Engineer: The target is an antibiotic biosynthesis monooxygenase from Actinomycetes: MRVMIWYSVKPELVDQSVELLDAVYKDLEESRPDGLTYETFQLDGTASFVALIETEGDPVAAPHHRLASFQRYRAALNAICTQPPQVAYVNEVGVYRSVPA

The starting design is an 84-residue minibinder: MVLREVTIEGVEYELLEEDGIYYLRPKSDSKLRIPHAKPEEDSNYLFVTVPKSNDRLELLFLGPVYLVDIETGKAEEYDPKNDL

Where do they meet?

Analyst: The binder lies along the target's helical stretch from R66 to I80 and reaches a hydrophobic patch that includes target V3, I5, Y7 and V87. All structures and effects of changes here are computed, not measured.

Engineer: Say we put P80M into the binder, where the loop proline rests on target A75 and A76. Gain, loss, or no real change in binding?

Analyst: A predicted loss. The candidate has no reliable pose, perhaps because the loop needs proline's rigidity.

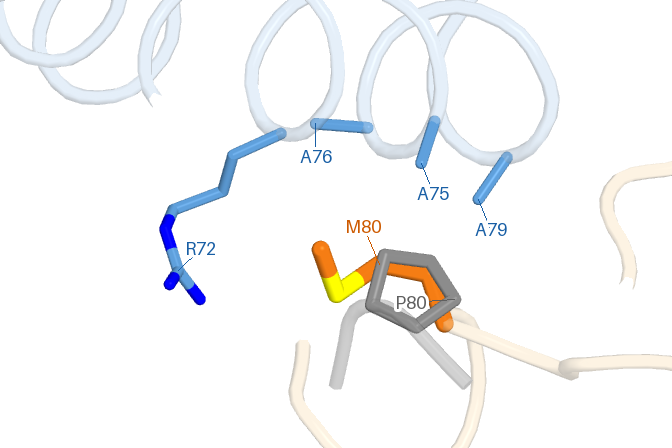
P80M near target R72, A75, A76 and A79, with the old side chain gray, the new one orange and target residues blue. Each close-up shows one of several predicted models, with close polar atoms joined by dashes; some don't hold up in repeat predictions, and the text doesn't count them.

Engineer: Binder V65, on a strand, touches target R74 and A75. Does V65F weaken or strengthen the grip?

Analyst: It weakens the predicted grip greatly, leaving the binder's placement uncertain. The ring is probably too bulky against the target helix.

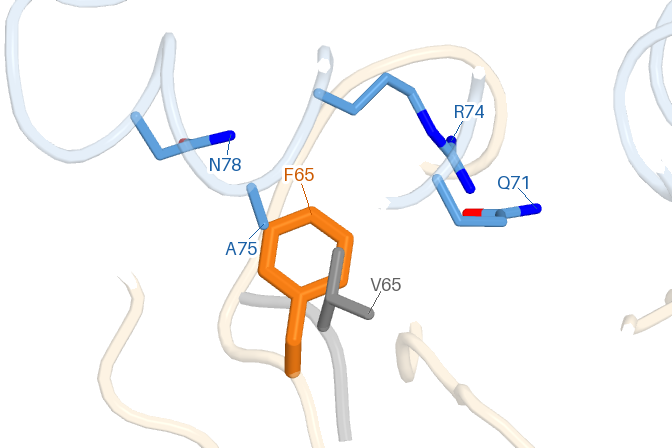
V65F beside target R74 and A75.

Engineer: Binder loop residue L62 contacts target P85 and V87. Is binding gained or reduced with L62G?

Analyst: Gained, in the prediction, so this becomes the template for further changes. Glycine only grazes target N78 and P85, but binder F61 now reaches target R74, and binder P35 reaches target V60. A more flexible loop may let these residues settle.

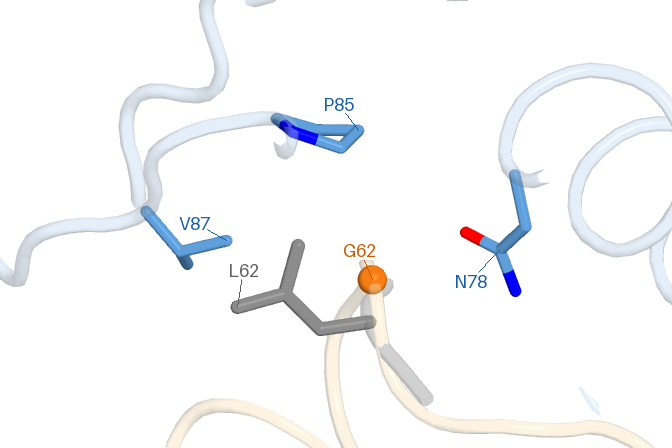
L62G with target N78, P85 and V87.

Engineer: Binder Y78 hydrogen-bonds to target R72 and leans on A75. Does Y78M enhance binding?

Analyst: No, predicted binding falls sharply, and no convincing pose emerges. Methionine lacks the ring and hydroxyl that likely secure this loop.

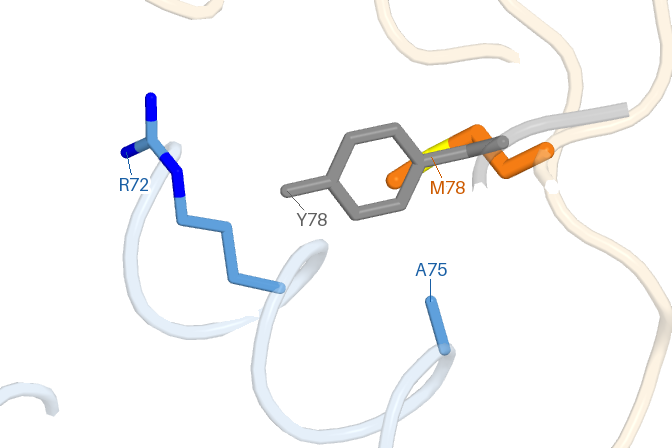
Y78M with target R72 and A75.

Engineer: Say we try P80Y, replacing the binder proline over target A75 and A76. Gain or loss?

Analyst: A predicted loss. Tyrosine touches target L20 and A76 but leaves A75, and binder Y78 loses its hydrogen bond to target R72. As with methionine, a larger, less constrained residue seems to unsettle the loop.

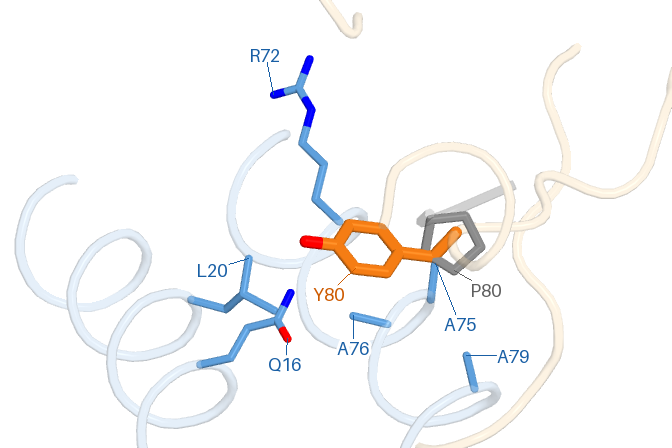
P80Y near target L20, R72, A75 and A76.

Engineer: Binder strand residue T49 hydrogen-bonds to target Q71 and R74, and sits against the latter. Does T49S loosen or tighten the grip?

Analyst: It loosens the modelled grip. Serine keeps only the bond to target R74, which also loses its contact with binder F61. Threonine's methyl may both fill space and orient the hydroxyl.

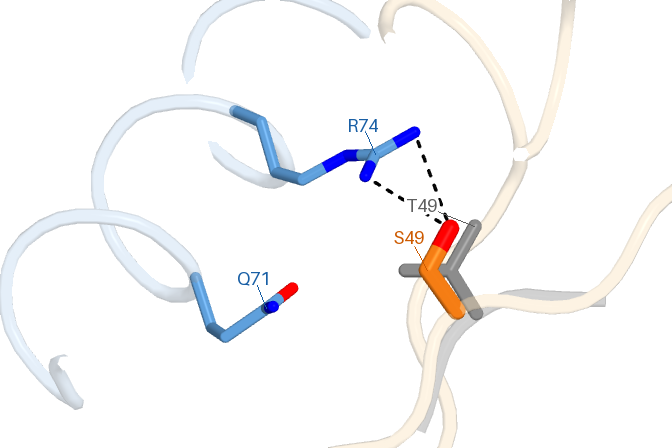
T49S with target Q71 and R74.

Engineer: L60, in the binder's helix, nestles among target V3, P59, V60, V87 and Y89. Is binding gained or reduced with L60P?

Analyst: Greatly reduced, by prediction, with no dependable pose. Proline probably distorts the helix and cannot fill leucine's space.

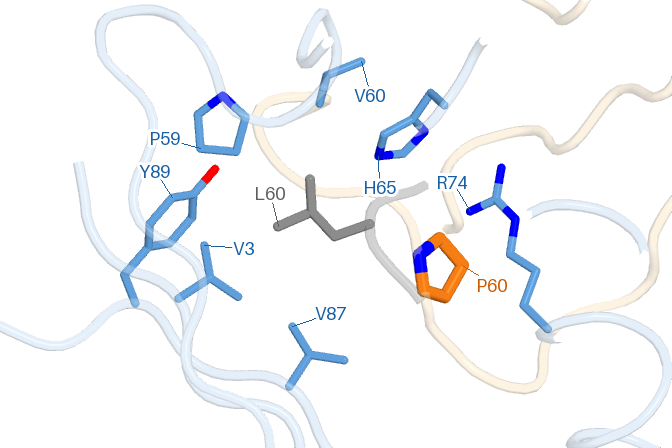
L60P overlaid on the template's pose, near target V3, P59, V60, V87 and Y89.

Engineer: Back at binder T49, with its bonds to target Q71 and R74, does T49F enhance binding?

Analyst: No, it reduces predicted binding. The ring lies against target R74 but makes neither hydrogen bond, and new contacts elsewhere, with target A68 and A88, apparently don't compensate.

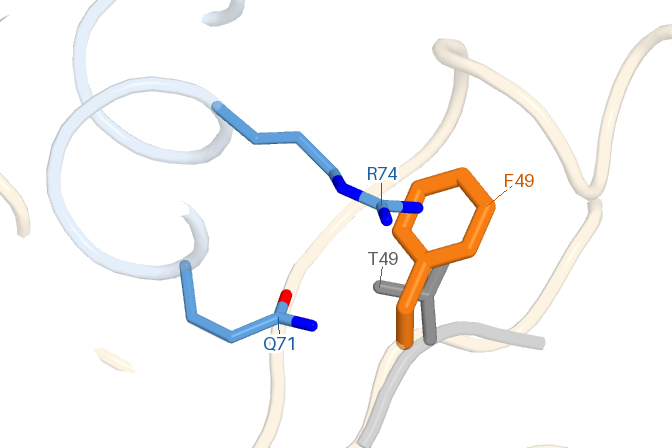
T49F with target Q71 and R74.

Engineer: Say we use T49Y, offering those same partners a hydroxyl. Gain or loss?

Analyst: A computed loss. Tyrosine also rests on target R74 without either bond. All three replacements give up the bond to target Q71, suggesting that threonine's geometry matters.

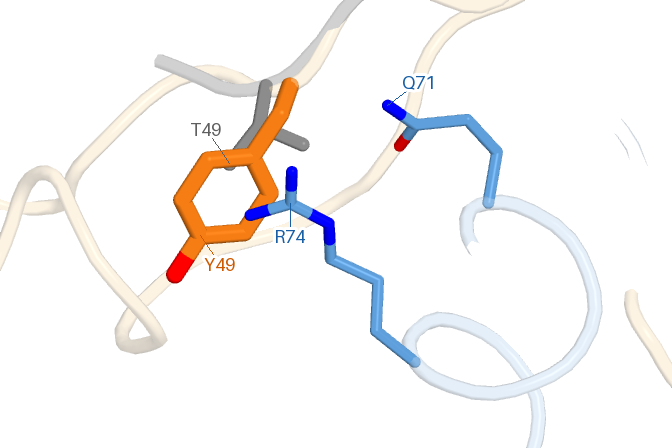
T49Y with target Q71 and R74.

Engineer: Binder E40 only brushes target R72 in the template. Does E40R weaken or strengthen the grip?

Analyst: It is predicted to weaken it severely. Arginine finds no stable partner, and the binder's contacts from P35 to target V60 and from L84 to target A76 disappear. Reversing the charge near target R72 plausibly turns attraction into repulsion.

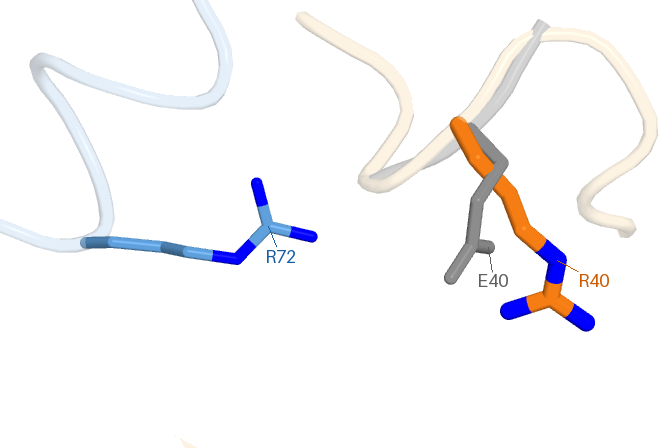
E40R with target R72.

Engineer: Binder H36 lightly touches target H65 and R66. Is binding gained or reduced with H36T?

Analyst: Predicted binding is gained, and the change joins the template. Threonine's own contacts stay faint, but binder K38 forms a backbone-to-backbone hydrogen bond with target R66. Binder A37 and E40 now meet target A68, though A37 leaves target L67. The benefit likely comes from reseating the loop.

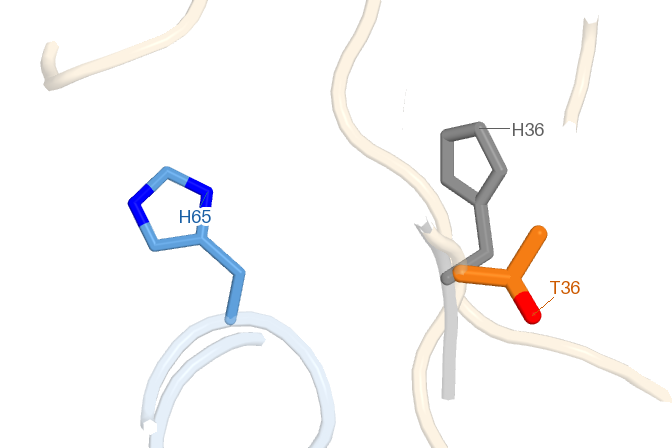
H36T with target H65.

Engineer: Binder G62 now just skims target N78. Does G62Q enhance binding?

Analyst: No, expected binding drops steeply. Glutamine hydrogen-bonds to the backbone of target P85 and touches V87, but binder G63 loses its backbone bond to target N78, and binder D83 and L84 lose contacts too. Like leucine, it may obstruct the loop shape that glycine allows.

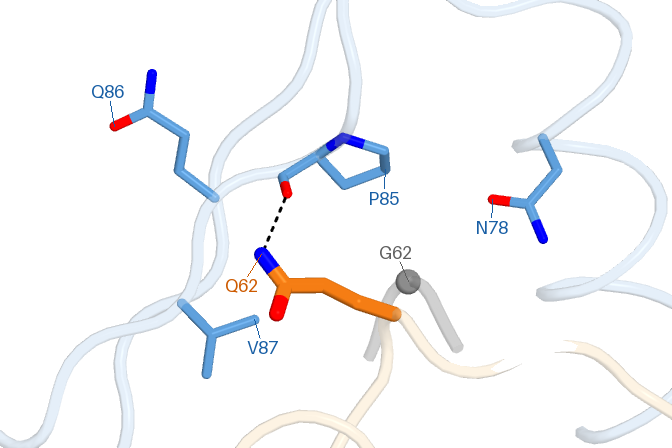
G62Q with target N78, P85, Q86 and V87.

Engineer: Say we make L60M. The binder leucine sits in its hydrophobic patch, its backbone bonded to target R74. Gain or loss?

Analyst: A large predicted loss. Methionine keeps target V3, P59 and Y89 but misses V60 and V87, and the backbone bond moves to target H65. Together with the proline result, this suggests the patch needs leucine's shape.

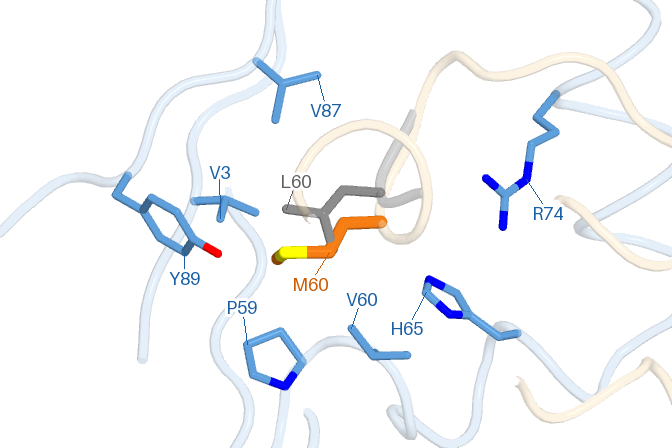
L60M among target V3, P59, V60, H65, R74, V87 and Y89.

Engineer: Binder strand residue V48 has only marginal contact with target Q71. Does V48I loosen or tighten the grip?

Analyst: It tightens the modelled grip and enters the template. Isoleucine is just as marginal. Binder P35 gains target H65 and binder A37 trades target A68 for L67, while binder I21 and K38 lose their links to target R66. These mixed shifts don't explain the gain.

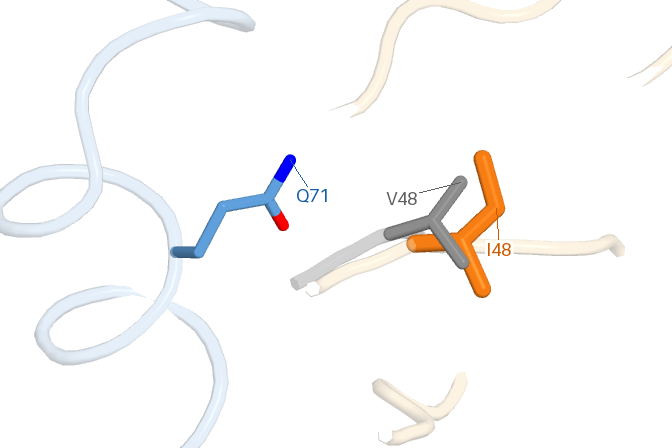
V48I with target Q71.

Engineer: Binder F47 lies across target A68, Q71 and R72. Is binding gained or reduced with F47Q?

Analyst: Much reduced, as computed. Glutamine keeps only target Q71, and binder D83 loses its salt bridge to target R72, although binder R56 gains one with target D58. The broad ring probably covers this helix face as a polar side chain cannot.

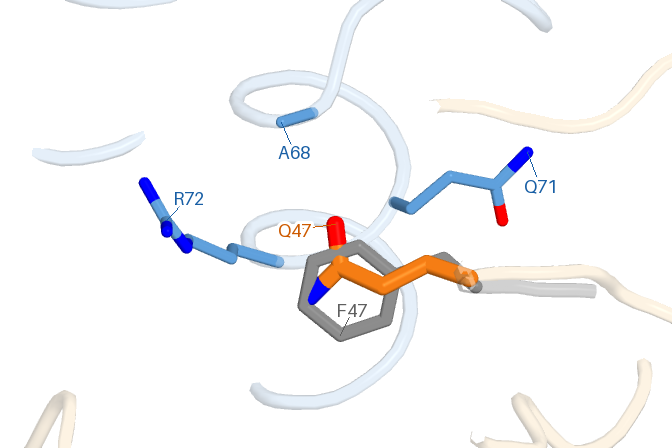
F47Q with target A68, Q71 and R72.

Engineer: Binder loop residue R33 hardly reaches target V60. Does R33I enhance binding?

Analyst: No, predicted binding is essentially unaltered, so the template keeps arginine. Isoleucine merely grazes target V60 and A61, suggesting a peripheral position.

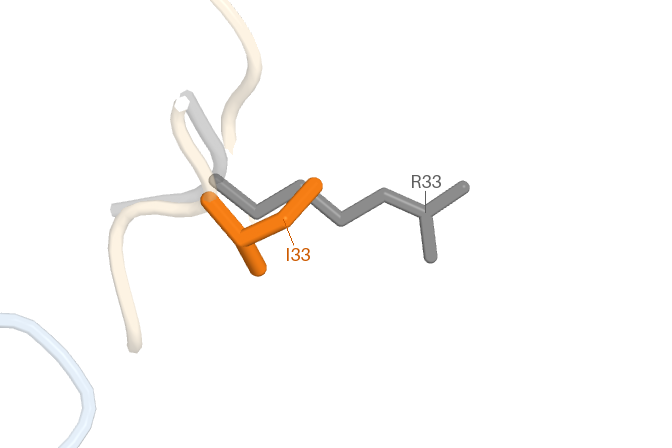
R33I, with no target residue near enough to be drawn.

Engineer: Which design comes out best overall?

Analyst: The one carrying L62G, H36T and V48I, predicted to bind far better than the start and with a confidently modelled interface: MVLREVTIEGVEYELLEEDGIYYLRPKSDSKLRIPTAKPEEDSNYLFITVPKSNDRLELLFGGPVYLVDIETGKAEEYDPKNDL

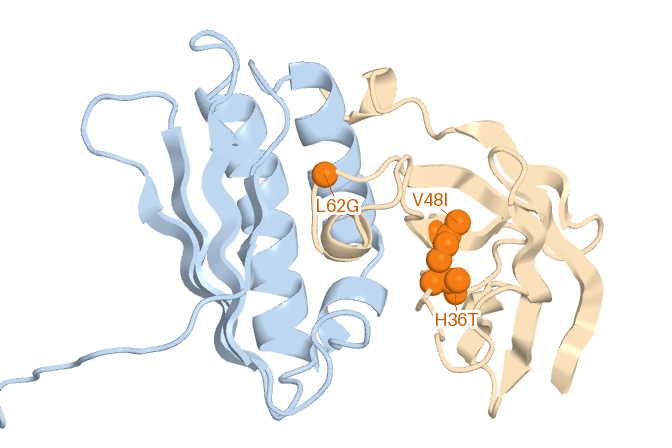
The final complex, with the target pale blue, the binder pale orange and the changed side chains as orange spheres.

Engineer: So what does this target want from a binder?

Analyst: The predictions favor a hydrophobic anchor: binder L57 and L60 around target V87, and binder F61 among target I5, Y7, F70, Y73 and L77. Of those, only L60 is tested by a change. Along the target's helical stretch, they favor a binder with aromatic F47 and Y78, compact V65 and P80, and hydrogen-bonding T49, while binder D83 pairs with target R72. Glycine at binder position 62, threonine at 36 and isoleucine at 48 seem to help indirectly, since each makes little contact itself.

On the binder, the predictions argue against extra bulk at 62, 65 or 80, swapping T49 or L60 even for similar residues, giving up the rings at 47 or 78, and placing a positive charge at 40, near target R72.